Nanobody variants against a regulator of ribonuclease activity B domain

The site on this gammaproteobacterial target, a regulator of ribonuclease activity B domain-containing protein, posed a problem of mixed chemistry. Its strands and loops set acidic side chains, which are costly to pull out of water, beside aromatic rings that favor being covered. A binder had to accommodate both. All structures and binding effects described here were computed, and none was measured in an experiment.

Target sequence: MNFPDDTDGDVLRSLDESGFDFSKPTTIDFNIDFVSWPPHPDAISKLKEFAGAVEIYEPDEEYSGYVLFNIHQILSYELVIDTQENVTTLMAEYGGVCESWGVFS

Starting nanobody sequence: QVQLVESGGGMVQPGGSLRLSCAASGFEFRHSLMSWVRRAPGKGPEWVSTIRGITLTTNYADSVKGRFTISRDNAKNTLYLQMNSLKPEDTALYYCAAYDLKKFDQHWGQGTQVTVSS

Structure prediction before any mutation:
Amino acid sequence: MNFPDDTDGDVLRSLDESGFDFSKPTTIDFNIDFVSWPPHPDAISKLKEFAGAVEIYEPDEEYSGYVLFNIHQILSYELVIDTQENVTTLMAEYGGVCESWGVFS
Amino acid sequence: QVQLVESGGGMVQPGGSLRLSCAASGFEFRHSLMSWVRRAPGKGPEWVSTIRGITLTTNYADSVKGRFTISRDNAKNTLYLQMNSLKPEDTALYYCAAYDLKKFDQHWGQGTQVTVSS
Repeated sequence: MNFPDDTDGDVLRSLDESGFDFSKPTTIDFNIDFVSWPPHPDAISKLKEFAGAVEIYEPDEEYSGYVLFNIHQILSYELVIDTQENVTTLMAEYGGVCESWGVFS
Repeated sequence: QVQLVESGGGMVQPGGSLRLSCAASGFEFRHSLMSWVRRAPGKGPEWVSTIRGITLTTNYADSVKGRFTISRDNAKNTLYLQMNSLKPEDTALYYCAAYDLKKFDQHWGQGTQVTVSS
């Protein structure tokens, strides 16, 4: 498969080279980082409306805090780009950015 | 230093039960999607089950649904697999795996052998 030469395309290319099955729906995890912790309660409410459920990971010695949601769909470049862009737009007023994602493979 | 140490494997007759454990250290256990993966002799890895860190949502391969139960104890940094109604085809080396939900990288244990034979 041909993917764009960018960060998201590189991840997808690596998955393809490892034999990932792009023909079946999979759980895709997206992380949202915030400029300050905790995020505003309205940010969490809007994310729940968008994704149904979220996971909130409090800061610790190793990691800053982050919020995670997932979707269960066929993985594609367009899906991950559109999801990251839409969620970043939704979270912008709360200082949130969605720019990282992964799949368990 | 990430460490995953499996235990609880052994030999059991068909229809028997075993409980596997995986002791985790060197990372924030609750930040990982935990899984069991098995490798039968001469075969590639086969995913068995996953459990999420916070929601505790579980998923199972069709071949083990209704027979195997995955669980975790985040306070003890331990993952479990209860295996009931064992069949000869369940014979394999069972690996504990941790998939970091922030970094999206994966770590593996050394495996524990399960042998189902009469």

Residues are numbered sequentially along each chain, without an antibody numbering scheme. In the starting model, the nanobody's first binding loop, CDR1, faced target Tyr57, Asp60, Tyr63 and Tyr66. CDR2 reached target Asp29 and Glu55, while CDR3 stretched from target Tyr63, across Asn31 and Asp33, to Phe104 near the end of the target chain. Each variant was made from, and compared with, the best design up to that point, called the working design.

With Glu28Asn in CDR1, the modelled interface improved. The glutamate had rested against target Asp60, putting like charges close together. The neutral asparagine donated a hydrogen bond to that aspartate and also lay against target Tyr63. Exchanging a repulsion for a polar attraction probably accounted for the gain, and Asn28 entered the working design.

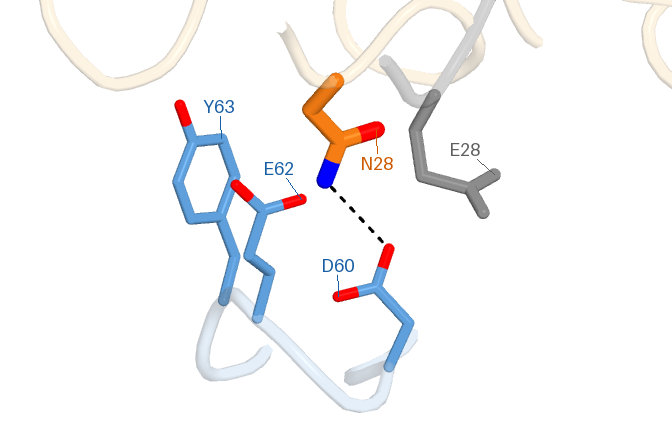
Glu28Asn is shown with the old side chain in gray, the new one in orange, and target Asp60, Glu62 and Tyr63 in blue. Here and below, any dashes link polar atoms that lie close in one sampled model; the description keeps to bonds found in a majority of the models.

His31Lys, in the same loop, lowered predicted affinity. The histidine had nestled among target Tyr57, Tyr63 and Tyr66, hydrogen bonding to Asp60 and Tyr66. Lysine formed a salt bridge with target Asp60 and bonded to the backbone of Glu58, but of the tyrosines it retained only Tyr57. The added charge apparently could not make up for the ring's fit, so His31 stayed.

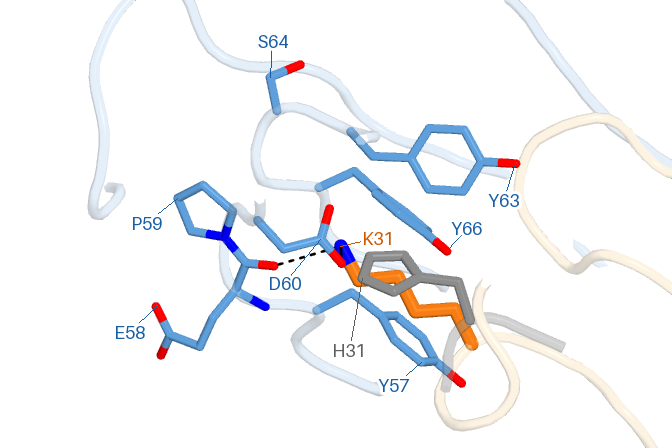
His31Lys is shown among target Tyr57, Glu58, Asp60, Tyr63 and Tyr66.

Predicted affinity was higher with Gly53Pro in CDR2. Glycine had only grazed target Tyr57, whereas the proline ring sat against it. Proline also restricts the backbone, so both better packing and a steadier loop may have contributed. A hydrogen bond from binder Gln106 to target Ser105 was lost, but Pro53 was carried forward alongside Asn28.

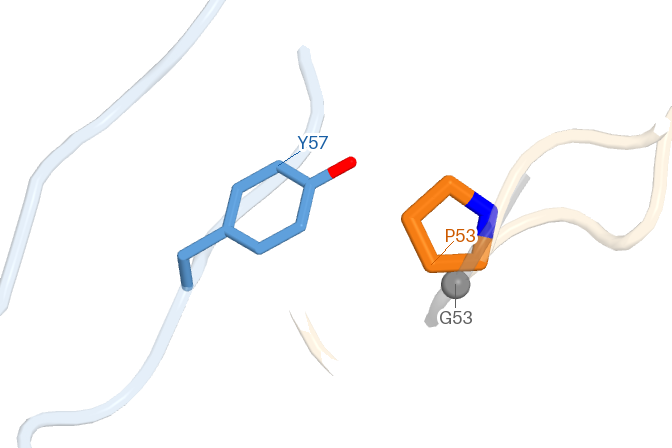
Gly53Pro is shown beside target Tyr57.

The modelled interface deteriorated with Ser35Trp at the end of CDR1. Serine had touched target Phe104, and tryptophan kept that contact while extending to target Ser105. The contacts alone did not explain the decline, although so large a ring may have been hard to accommodate. Serine was retained.

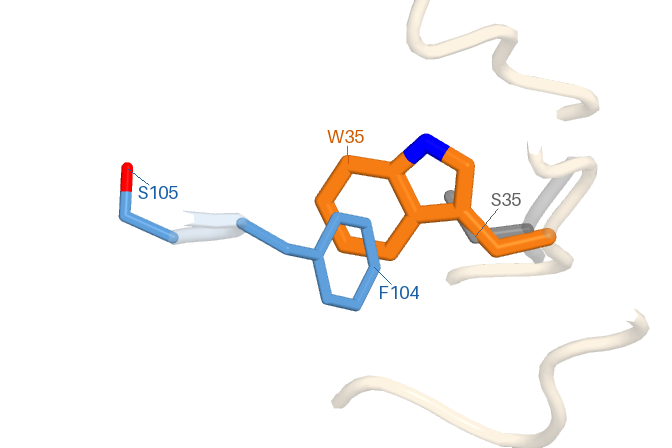
Ser35Trp is shown with target Phe104 and Ser105.

Leu33Ile, nearby in CDR1, gave lower predicted affinity and was set aside. Leucine had brushed target Phe104, and isoleucine made similarly faint contact with Phe104 and Asp29. Elsewhere, binder Leu101 gained contact with target Asp29, while binder Asn28 lost a hydrogen bond it had been making to target Glu62. Branching closer to the backbone may have disturbed the loop, but the direct contacts offered little explanation.

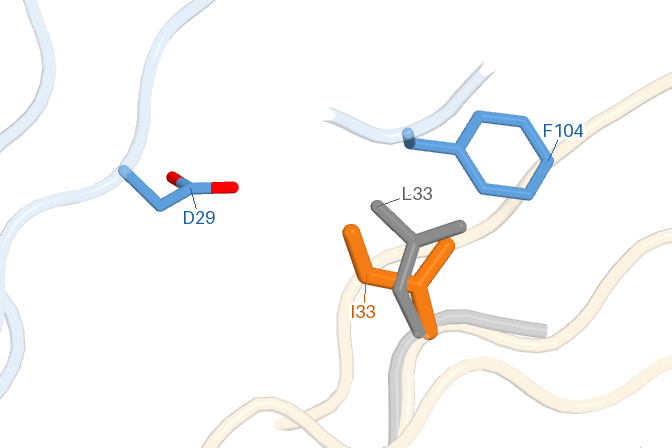
Leu33Ile is shown near target Asp29 and Phe104.

With Lys102Pro in CDR3, the modelled interface deteriorated sharply. Lysine had lain along target Tyr63 and Tyr66 and formed a salt bridge with Asp33. Proline touched target Asn31 and Tyr66 and made a backbone hydrogen bond to Ser100, but the salt bridge was gone. The nanobody also shifted on the target, and its Asn28 and His31 lost their bonds to target Asp60. Both the missing charge and the constrained backbone could have been responsible, and the replacement was dropped.

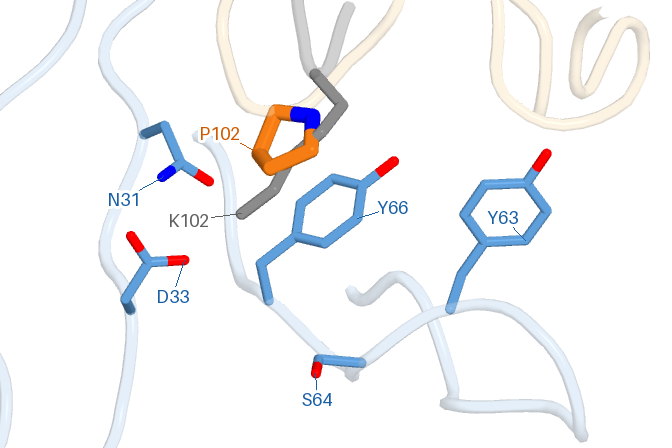
Lys102Pro is shown with target Asn31, Asp33, Tyr63 and Tyr66.

Predicted affinity was lower for the adjacent replacement, Leu101Ala. Alanine preserved the backbone hydrogen bond to target Asn31, but touched target Tyr57 instead of Leu68. Binder Phe104 also lost contact with target Asn31. New contacts between CDR2 and target Glu55 did not compensate, suggesting that leucine's nonpolar bulk filled useful space. The working design kept Leu101.

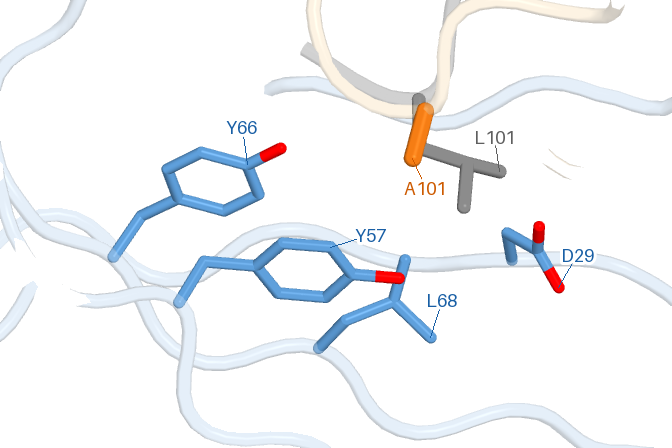
Leu101Ala is shown facing target Asp29, Tyr57, Tyr66 and Leu68.

Asn28Leu caused the modelled interface to deteriorate, and Asn28 remained. In the working design, asparagine hydrogen bonded to target Asp60 and Glu62. Leucine leaned against target Glu62 and Tyr63, but its side chain could form no such bonds. Taken with the glutamate result, this suggested that the position benefited from a hydrogen bond donor as well as from the absence of negative charge.

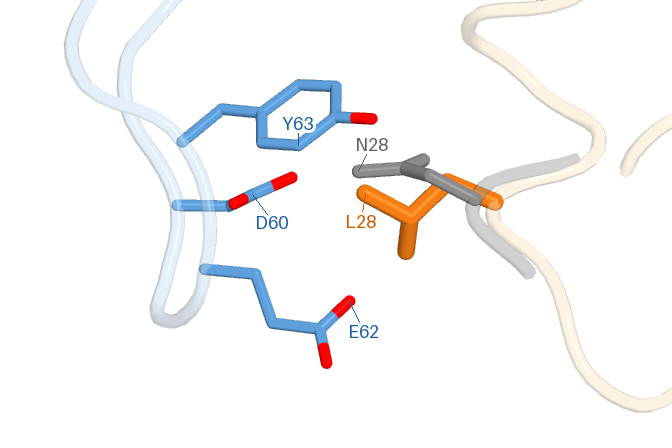
Asn28Leu is shown next to target Asp60, Glu62 and Tyr63.

Arg52Lys in CDR2 left predicted affinity about the same. Arginine had formed salt bridges with target Asp29 and Glu55, while lysine paired only with Glu55. Binder Tyr99 picked up a hydrogen bond to target Asp29, which may have offset the loss. Either positive residue seemed acceptable, and arginine stayed in place.

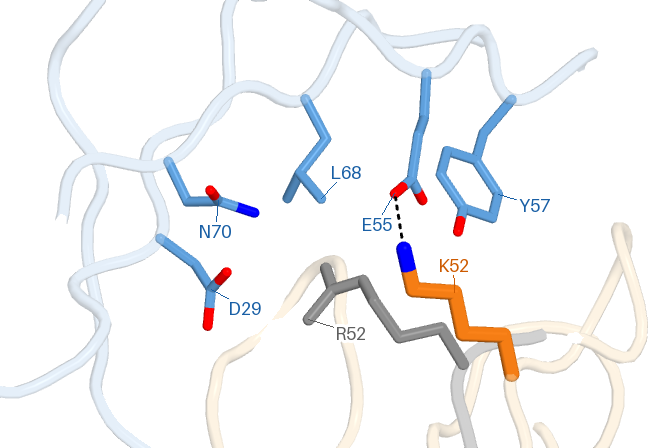
Arg52Lys is shown with target Asp29, Glu55, Tyr57, Leu68 and Asn70.

The modelled interface was essentially unchanged in quality by Arg30Lys in CDR1. The arginine's salt bridge with target Asp60 disappeared, and lysine merely skimmed target Tyr57. That bridge apparently contributed little, as often happens when water competes for charged groups. The replacement was not adopted.

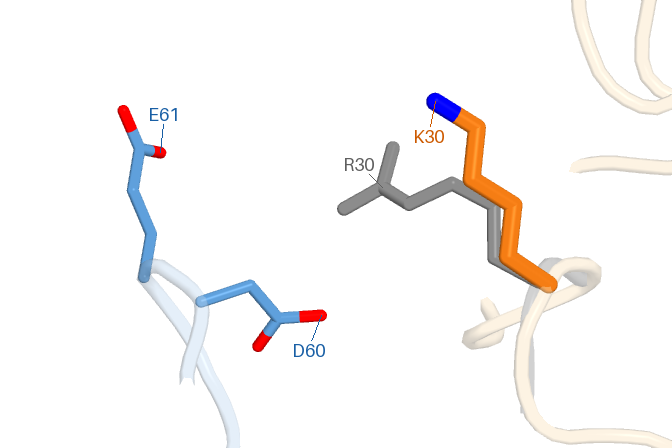
Arg30Lys is shown near target Asp60 and Glu61.

For Tyr99Ile in CDR3, predicted affinity was lower. Tyrosine had covered target Val103 and Phe104 and hydrogen bonded to the Val103 backbone. Isoleucine held on to target Phe104 alone. The shorter, branched side chain probably could not span this stretch as a flat ring did, and the working design was left as it was.

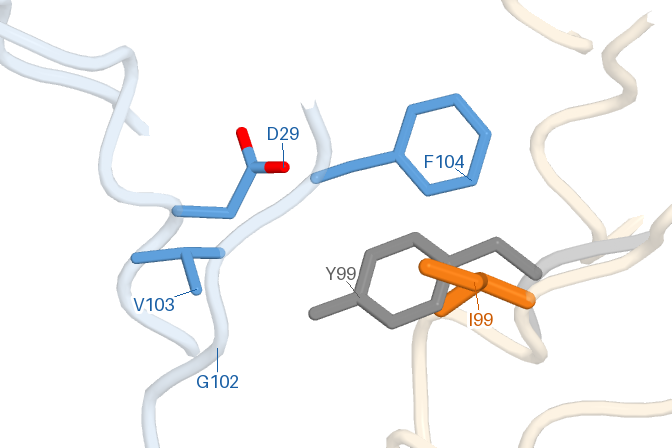
Tyr99Ile is shown with target Asp29, Gly102, Val103 and Phe104.

Lys103Trp, also in CDR3, made no appreciable difference to predicted affinity. Both side chains rested on target Tyr63, and contacts gained elsewhere, including binder Ala97 against target Phe104, brought no net benefit. The lysine's salt bridge to target Glu62 in the starting model was already absent from the working design, consistent with its charge being dispensable. Lys103 was kept.

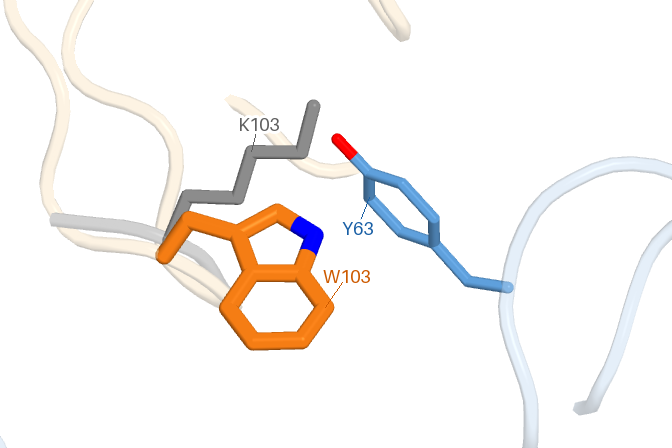
Lys103Trp is shown beside target Tyr63.

With Arg30His, predicted affinity held roughly steady. Like lysine at this position, histidine gave up the salt bridge to target Asp60 and made only glancing contact with target Tyr57. This strengthened the inference that binder position 30 carried little of the interface. Arg30 remained.

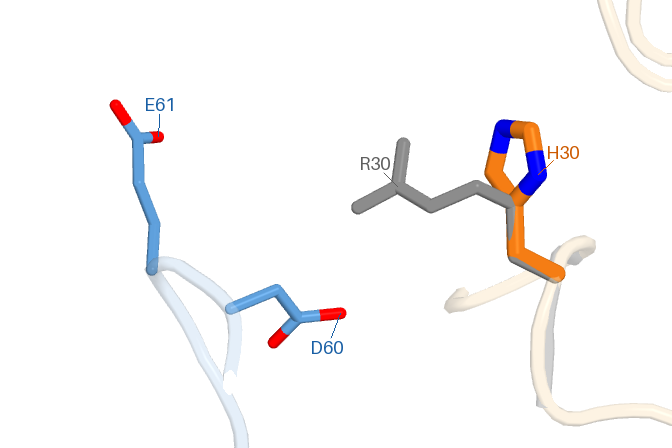
Arg30His is shown near target Asp60 and Glu61.

Lys102Ile gave much lower predicted affinity and was discarded. Isoleucine maintained the packing against target Tyr63 and Tyr66 but could not pair with Asp33. Hydrogen bonds also vanished from binder Asn28, His31 and Asp100 to target Glu62, Asp60 and Tyr63, respectively. Since proline and isoleucine both fared so poorly, the likeliest shared cause was the loss of a long, positive side chain reaching target Asp33.

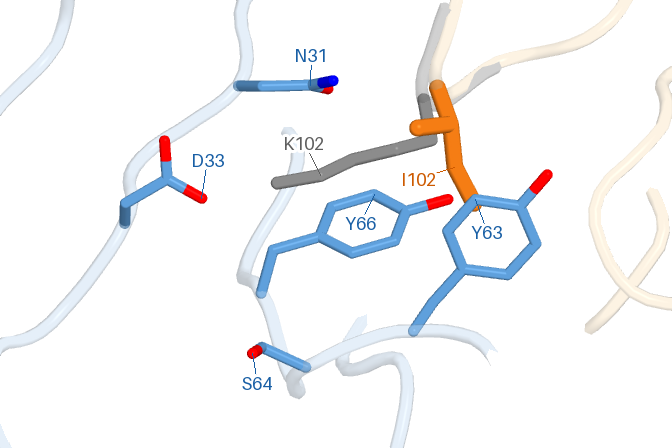
Lys102Ile is shown with target Asn31, Asp33, Tyr63 and Tyr66.

The modelled interface deteriorated greatly with Leu101Ile. Isoleucine still met target Leu68, but the backbone hydrogen bond to target Asn31 was lost. Binder Ser35, Tyr99 and Phe104 also parted from target Phe104, Val103 and Asn31, respectively. Alanine had kept the backbone bond and cost less, so branching next to the main chain may have pushed CDR3 out of register. Leucine stayed.

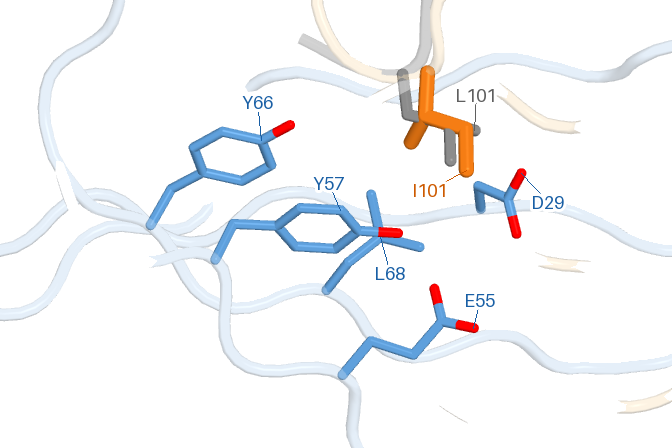
Leu101Ile is shown among target Asp29, Glu55, Tyr57, Tyr66 and Leu68.

Tyr99Phe improved the modelled interface. Removing the hydroxyl sacrificed the hydrogen bond to the target Val103 backbone, yet the ring now lay across target Gly102 as well as Val103 and Phe104. Binder Ala97 gained contact with target Phe104, binder Leu101 reached target Asp29, and the backbone of binder Lys102 bonded to target Asn31. Together with the isoleucine variant, this suggested that the ring mattered and seated better without its hydroxyl. Phe99 joined the working design.

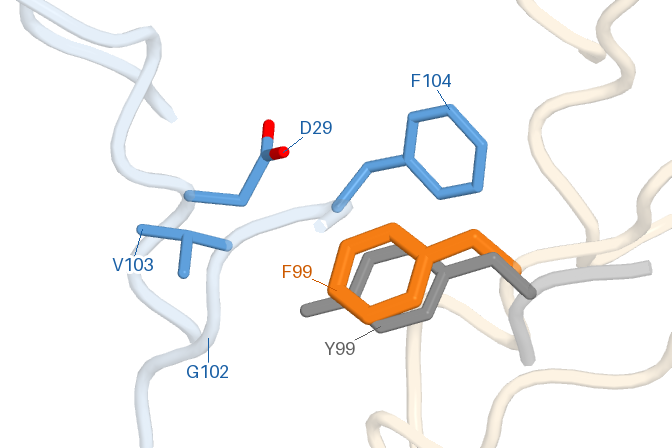
Tyr99Phe is shown with target Asp29, Gly102, Val103 and Phe104.

Predicted affinity was far lower with His31Asn in the binder. Asparagine retained contact with target Tyr57 but lost the histidine's packing against Tyr63 and Tyr66 and its hydrogen bonds to Asp60 and Tyr66. Binder Asn28 also lost its contacts with target Glu62 and Tyr63. An amide can mimic some of histidine's hydrogen bonding, but here the ring's shape and reach appeared necessary, and His31 was preserved.

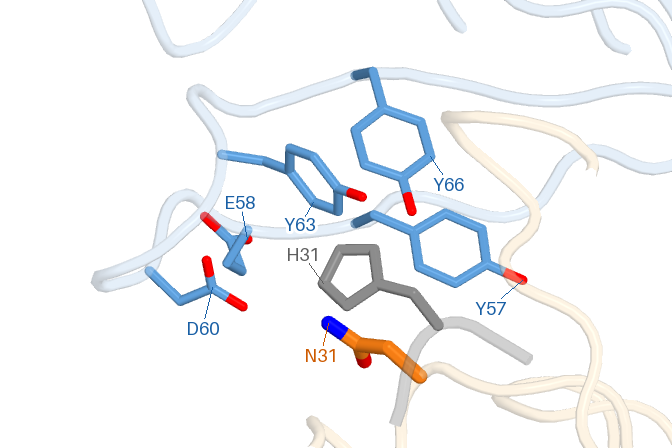
His31Asn is shown among target Tyr57, Glu58, Asp60, Tyr63 and Tyr66.

With Leu101Tyr, the modelled interface deteriorated. Leucine had touched target Asp29 and Leu68. Tyrosine kept those contacts, hydrogen bonded to Asp29 and spread to target Asn31, Trp101 and Gly102, while its backbone bond moved from target Asn31 to Ser100. However, the nanobody changed position, and binder Asn28, His31 and Ser35 each lost an interaction. The larger ring seemed to gain local contacts at the expense of the overall fit, and it was not kept.

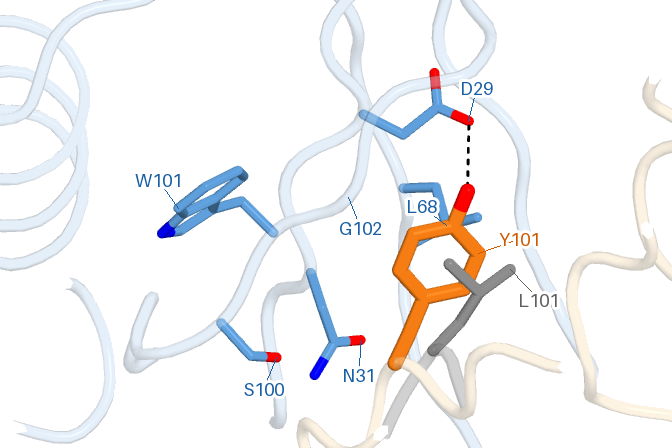
Leu101Tyr is shown with the old binder laid onto the new pose, beside target Asp29, Asn31, Leu68, Ser100, Trp101 and Gly102.

The best design of the series combined Glu28Asn, Gly53Pro and Tyr99Phe. Its predicted affinity was much higher than that of the starting nanobody, and its interface was modelled with confidence.

Final nanobody sequence: QVQLVESGGGMVQPGGSLRLSCAASGFNFRHSLMSWVRRAPGKGPEWVSTIRPITLTTNYADSVKGRFTISRDNAKNTLYLQMNSLKPEDTALYYCAAFDLKKFDQHWGQGTQVTVSS

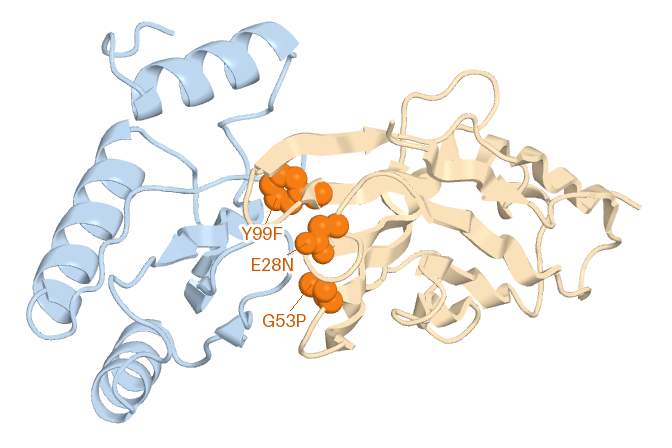
The whole final complex is shown with the target in pale blue, the binder in pale orange, and the side chains that differ from the start as orange spheres.

For this target, the predictions favored an interface carried by binder His31, Leu101 and Lys102. Position 31 called for a hydrogen bonding ring among the target's tyrosines, position 101 for a leucine that reached target Leu68 while its backbone bonded to Asn31, and position 102 for a long, positive side chain directed at target Asp33. Around these, the models preferred a neutral hydrogen bond donor at binder position 28, proline at 53 against target Tyr57, and phenylalanine at 99 across target Gly102 to Phe104. Binder Phe104 made broad contacts but was never varied. Binder positions 30 and 103 tolerated the replacements tried, and 52 accepted either arginine or lysine.

The predictions disfavored an acidic or purely nonpolar side chain at binder position 28, a bulky ring at 35, and isoleucine at 33 or 99. They also went against shrinking or enlarging Leu101 and against trading His31 for lysine. The changes most strongly disfavored were asparagine at 31, isoleucine at 101, and either uncharged replacement of Lys102.